User: A proline in a loop, next to a stretch of β-sheet, marks the site on this target, the outer-membrane lipoprotein LolB from Comamonadaceae.

Target: MKRRLALCAGWAGLLLAAGCASPGGPPKDAGAGQAWSGRLSLRVDSEPVQTFSALFELRGASHAGELVLTSPIGNTLAQLHWSPGEALLRNGSDTRRFDSVDALIEAATGAVIPVGALFGWLSGREDRVPGWRPDLSQIRAGRLQATRESPQPRADLRIVFERA

Starting 66-residue minibinder: SRERLRRAMERFFEEIAEDLREGLRERGLDVRDFDREIREKDIDDFEDIMDIFDYALELYEKYIKQ

What kind of evidence is there?

Model: Every structure and outcome here is a computed view of the interface, with nothing measured in a lab.

User: Binder Asp19, in helix 1, only grazes target Leu7, Cys8 and Ile73. Could D19E cost some predicted grip?

Model: No, the modelled grip tightens, and the swap is kept. Glu19 hydrogen-bonds to target Ser71 and rests against Ile73, probably because the extra methylene brings that loop within reach.

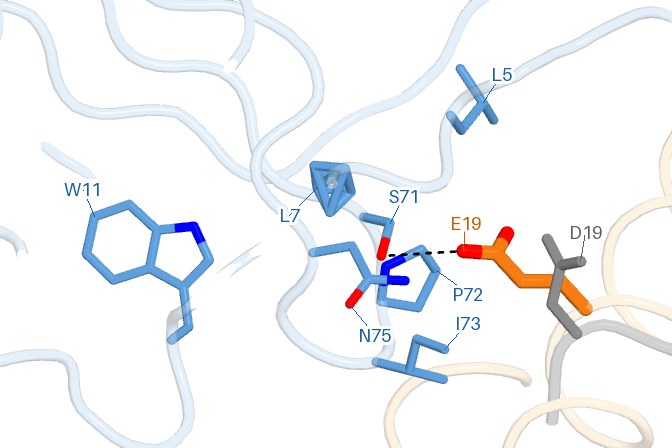
D19E near target Ser71 and Ile73, with the old side chain gray, the new one orange and target residues blue. These views use one predicted model apiece and draw its polar contacts as dashes; some don't hold up in repeat predictions, and the text doesn't count them.

User: Binder Tyr60, in helix 3, leans on target Ile73. Would Y60L be worth keeping?

Model: No, predicted binding declines against the best design so far. Leu60 only brushes target Pro72 and Ile73, so it seems too short to cover the loop.

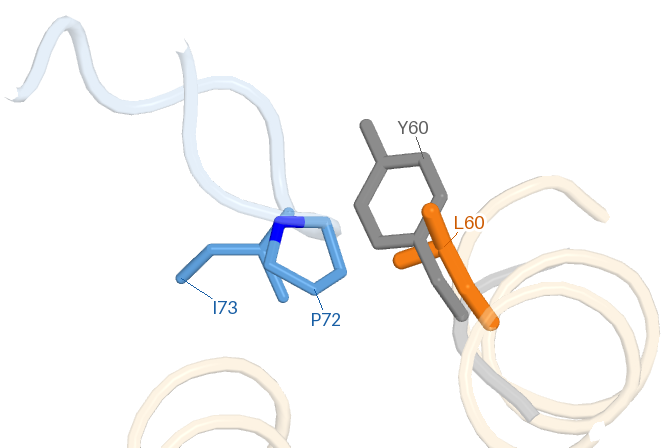
Y60L beside target Pro72 and Ile73.

User: Binder Leu5 grazes target Arg43, while binder Phe53 nestles among target Arg39, Ser53, Ala54, Leu55 and Pro72. How would L5D+F53Y compare?

Model: Its predicted affinity is far lower. Asp5 forms a salt bridge to target Arg43 and Tyr53 hydrogen-bonds to the target's Leu55 backbone, but neighbouring helix 3 residues lose packing. The added hydroxyl may crowd the site, though neither swap is tested alone.

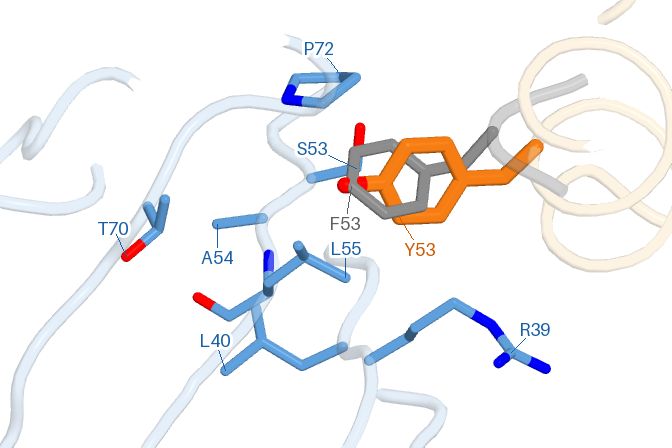
F53Y among target Arg39, Leu55 and Pro72.

User: Binder Arg4 bonds to target Glu47 and the Ser46 backbone; binder Phe12 and Tyr60 touch target Ser53 and Ile73 respectively. Is R4H+F12V+Y60M predicted to bind better?

Model: No, it is predicted worse. His4 hydrogen-bonds to target Glu47, Val12 meets target Thr51, and Met60 stays on target Ile73. Losing the salt bridge is one possible cause.

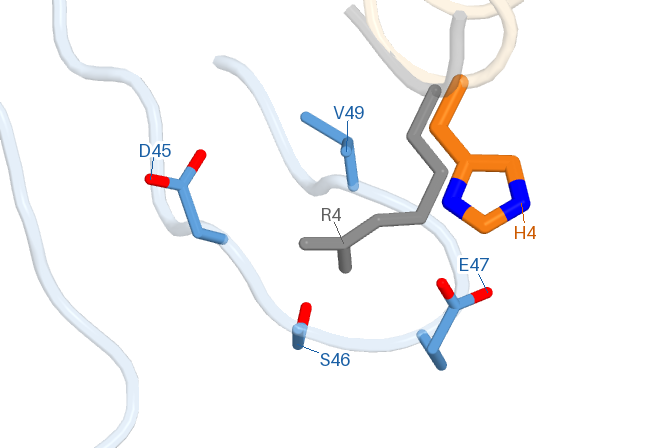
R4H near target Ser46 and Glu47.

User: Would R4F alone, replacing that same partner of target Ser46 and Glu47, be preferred?

Model: No, the best design so far is expected to bind better. Phe4 merely skims target Val49, and a phenyl ring presumably cannot replace arginine's polar bonds to this acidic loop.

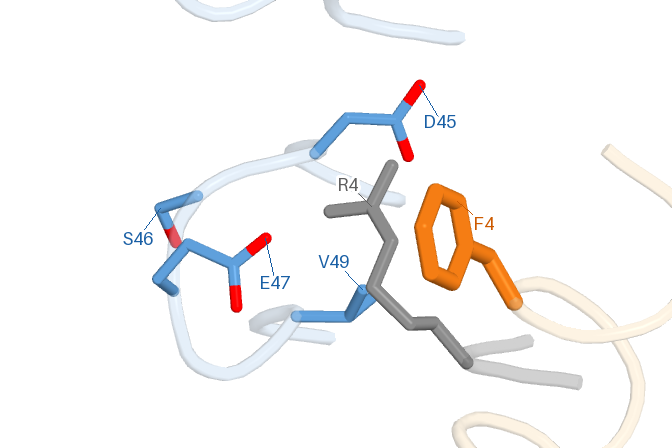
R4F near target Glu47 and Val49.

User: In helix 3, Ile49 sits against target Ser41 and Thr51, Met50 lies on target Arg39, Leu40 and Arg158, and Tyr55 has no lasting contact. Does I49W+M50W+Y55F improve predicted binding?

Model: No, it is predicted far worse. The binder cannot be placed reliably, so its new contacts are unknown. Two tryptophans may be too bulky against the sheet.

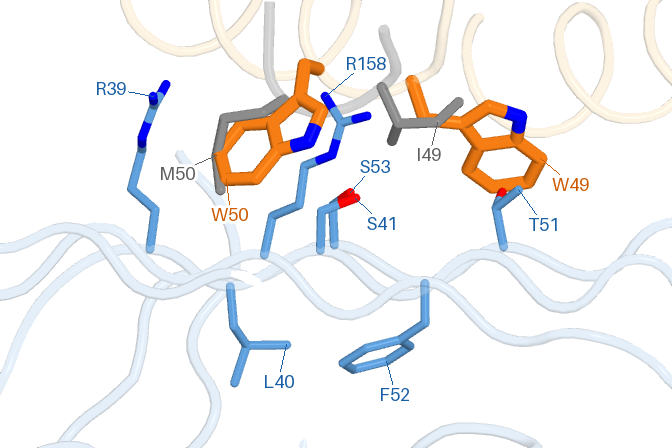
I49W+M50W with target Arg39, Ser41, Thr51 and Arg158.

User: Binder Glu22 has no stable partner, and binder Leu57 touches target Leu55 and Pro72. Could E22V+L57Y weaken the modelled grip?

Model: Yes, the predicted grip loosens greatly. Val22 stays unengaged, while Tyr57 keeps target Pro72 but loses Leu55. The ring may fit poorly between them, although the other swap could contribute.

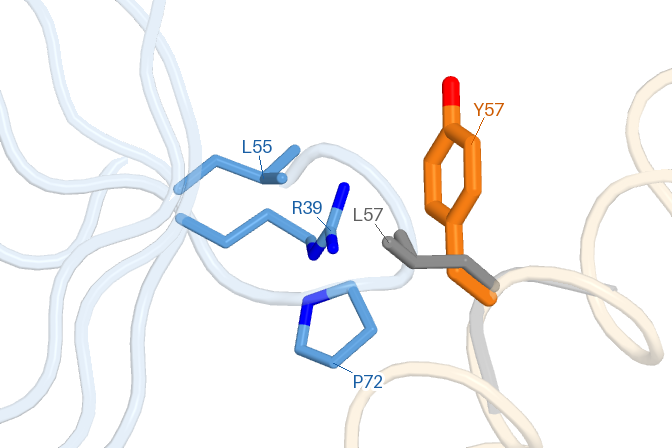
L57Y beside target Leu55 and Pro72.

User: Binder Phe12 touches target Ser53, while Met9 in helix 1 and Val31 in helix 2 make no consistent contact. Is M9L+F12A+V31P worth adopting?

Model: Yes, computed binding improves, and all three swaps carry forward. Ala12 just grazes target Thr51, and the other two remain unengaged. The contacts don't explain the gain, and no single swap can take credit.

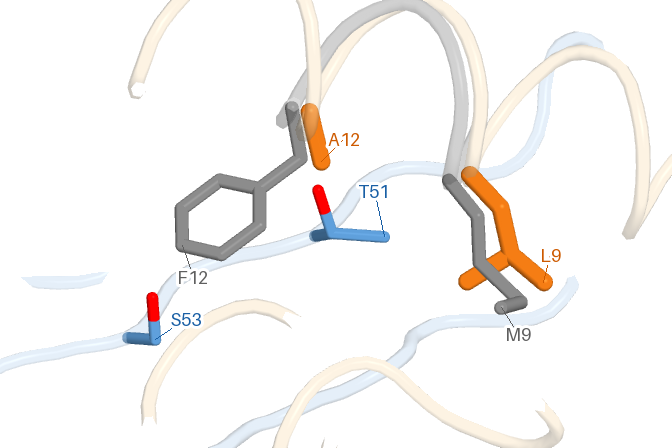
M9L+F12A with target Thr51 and Ser53.

User: Binder Ile49 contacts target Ser41 and Thr51, and binder Asp54 forms a salt bridge with target Arg39. Imagine I49Y+D54E: how would it compare?

Model: Modelled affinity is far lower. Glu54 keeps the bridge, while Tyr49 trades target Ser41 for Arg43. Bulk at position 49 seems the likelier problem, though it isn't isolated.

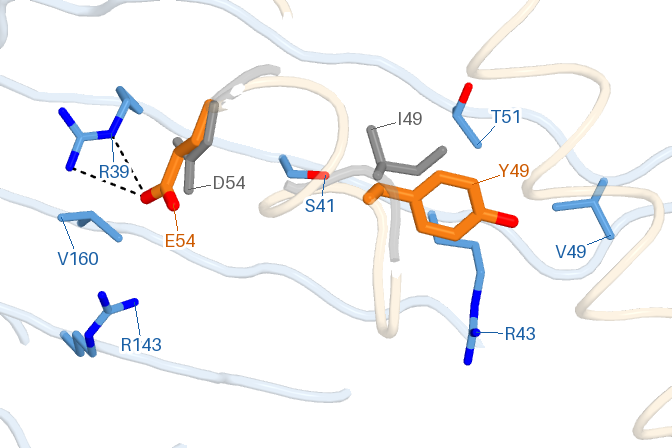
I49Y+D54E near target Arg39, Ser41, Arg43 and Thr51.

User: Binder Asp48, in the loop before helix 3, pairs with target Arg158. Binder Met50 covers target Arg39, Leu40 and Arg158, and binder Leu57 spans target Leu55 and Pro72. Is D48Q+M50N+L57Q predicted better?

Model: No, it is predicted far worse, and the binder shifts position. Gln48 loses the salt bridge, Asn50 only brushes target Ser41 and Ser53, and Gln57 retains just target Pro72. Removing a charge and two hydrophobic side chains together probably unseats the helix.

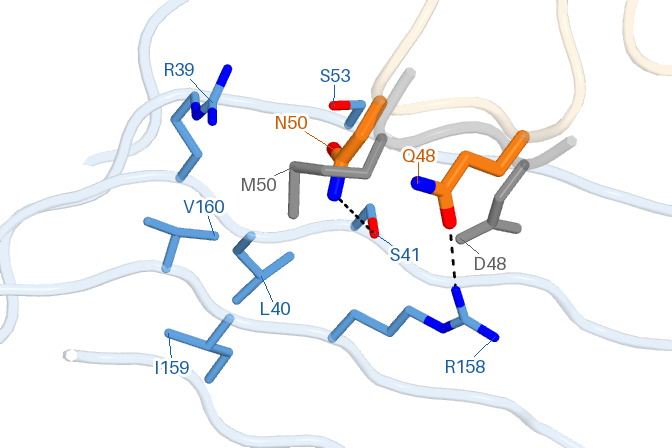
D48Q+M50N near target Ser41, Ser53 and Arg158.

User: Would I49M alone, at the spot touching target Ser41 and Thr51, be preferred?

Model: No, the best design so far has better predicted binding. Met49 keeps target Thr51 but loses Ser41, suggesting that a long, flexible chain fits less well than a compact, branched one.

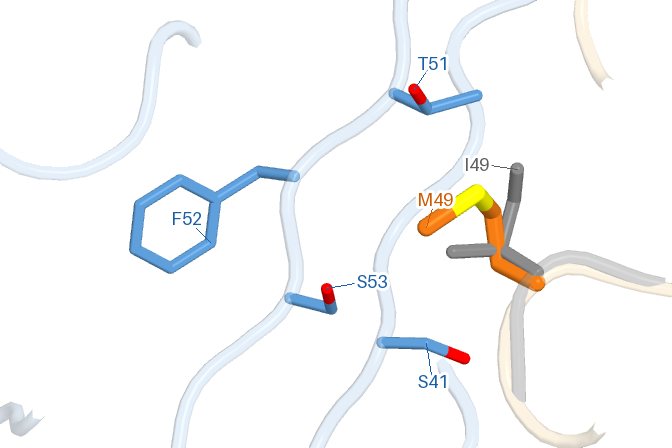
I49M beside target Ser41 and Thr51.

User: Does predicted binding improve with D54Q, which replaces the binder aspartate paired with target Arg39?

Model: No, it is predicted about the same, so Asp54 stays. Gln54 hydrogen-bonds to target Arg39, and binder Met50 and Leu57 gain contacts with target Val160 and Arg39 respectively. These may offset the lost salt bridge.

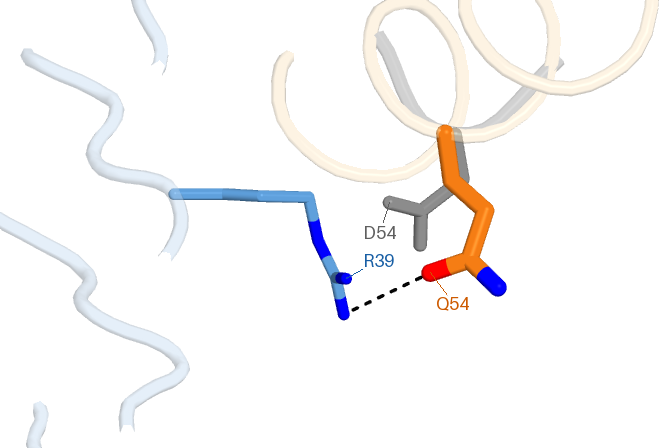
D54Q beside target Arg39.

User: Binder Arg11 hydrogen-bonds to the target's Val49 backbone, binder Glu26 has no regular partner, and binder Leu57 meets target Leu55 and Pro72. Could R11E+E26R+L57F cost predicted grip?

Model: Yes, the modelled grip loosens sharply and the binder moves. Glu11 loses the bond, Arg26 skims target Ile73 and Asn75, and Phe57 hardly meets target Pro72. Both the lost bond and the larger ring are plausible causes.

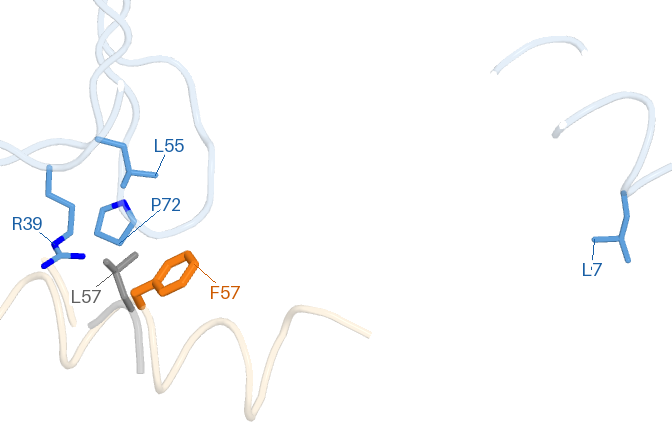
L57F near target Leu55 and Pro72.

User: Binder Ile16 now lacks a steady contact, and binder Ile49 rests on target Ser41 and Thr51. Would I16Q+I49V be worth keeping?

Model: Yes, predicted binding improves, making this the best design so far. Gln16 lightly touches target Ser53 and Pro72, and binder Val49 keeps both of isoleucine's contacts. Valine appears large enough for the spot, but either swap could supply the gain.

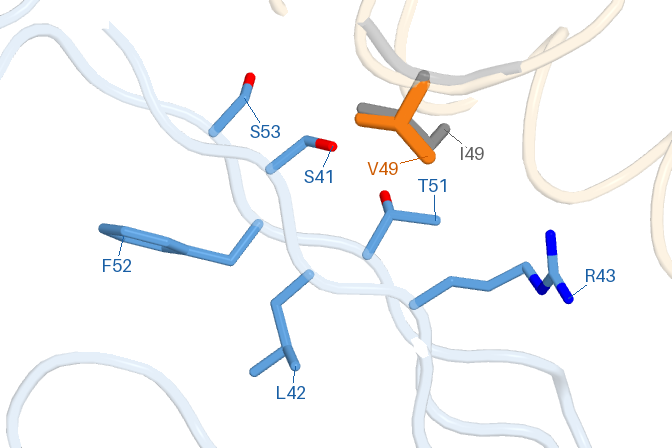
I49V beside target Ser41 and Thr51.

User: Binder Arg4 engages target Ser46, Glu47 and Val49, and binder Phe53 sits between the target's sheet and Pro72. How would an R4H+F53Y variant compare?

Model: Expected affinity is far lower. His4 only grazes target Glu47 and Val49, while Tyr53 keeps the ring's contacts and bonds to the target's Leu55 backbone. That bond may not repay burying a hydroxyl and losing arginine's interactions.

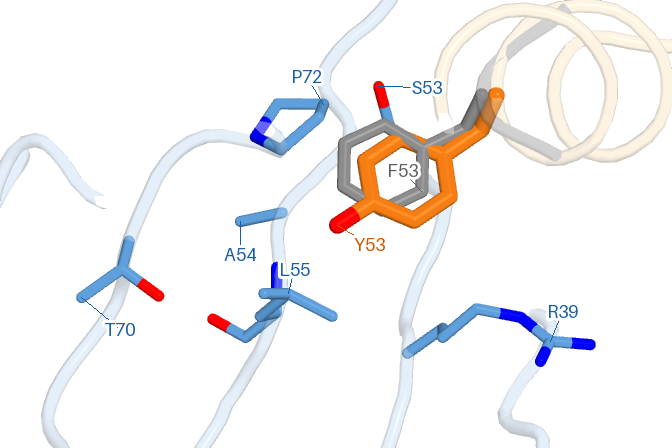
F53Y among target Ser53, Ala54, Leu55 and Pro72.

User: With binder Val49 on target Ser41 and Thr51, and binder Phe53 in that same niche, is V49S+F53W predicted better?

Model: No, it is predicted far worse. Ser49 keeps target Thr51 and hydrogen-bonds to target Ser53, while Trp53 exchanges target Arg39 for Ser71. Binder Asp54 and Leu57 lose packing. The indole may be oversized, the serine too polar, or both.

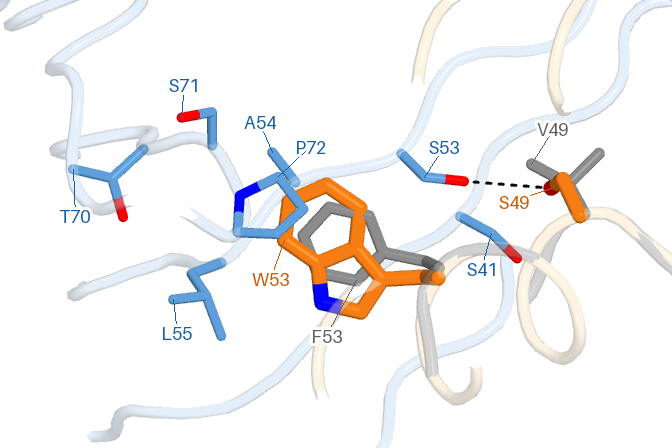
V49S+F53W near target Ser53, Ser71 and Pro72, with the old binder laid onto the new pose.

User: Which design comes out best overall?

Model: The one carrying M9L+F12A+I16Q+D19E+V31P+I49V. It is predicted to bind far better than the start, with a confidently modelled interface.

Final design: SRERLRRALERAFEEQAEELREGLRERGLDPRDFDREIREKDIDDFEDVMDIFDYALELYEKYIKQ

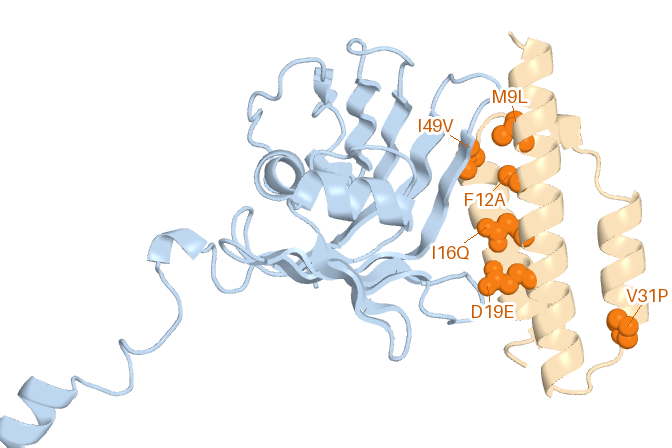
The final complex, with the target pale blue, the binder pale orange and side chains that differ from the start as orange spheres.

User: What does this target want from a binder?

Model: The predictions favor a closely fitted hydrophobic face on helix 3. That means a compact, branched residue at 49 against target Ser41 and Thr51, methionine at 50 across target Arg39, Leu40 and Arg158, and phenylalanine at 53 between the sheet and target Pro72. Binder Ala56, Leu57 and Tyr60 extend that face over target Leu55, Pro72 and Ile73.

Around it, they favor polar partners with enough reach: binder Glu19 for target Ser71, binder Arg4 for target Glu47, binder Arg11 for the target's Val49 backbone, and binder Asp48 for target Arg158, though the last two are never changed alone. Position 54 accepts aspartate or glutamine opposite target Arg39, and position 12 needs no ring.

They disfavor methionine at 49, leucine at 60 and phenylalanine at 4. On the evidence of combined swaps, they also argue against aromatics at 49, 50 or 57, polar residues in the hydrophobic face, and larger rings at 53, even one that adds a hydrogen bond.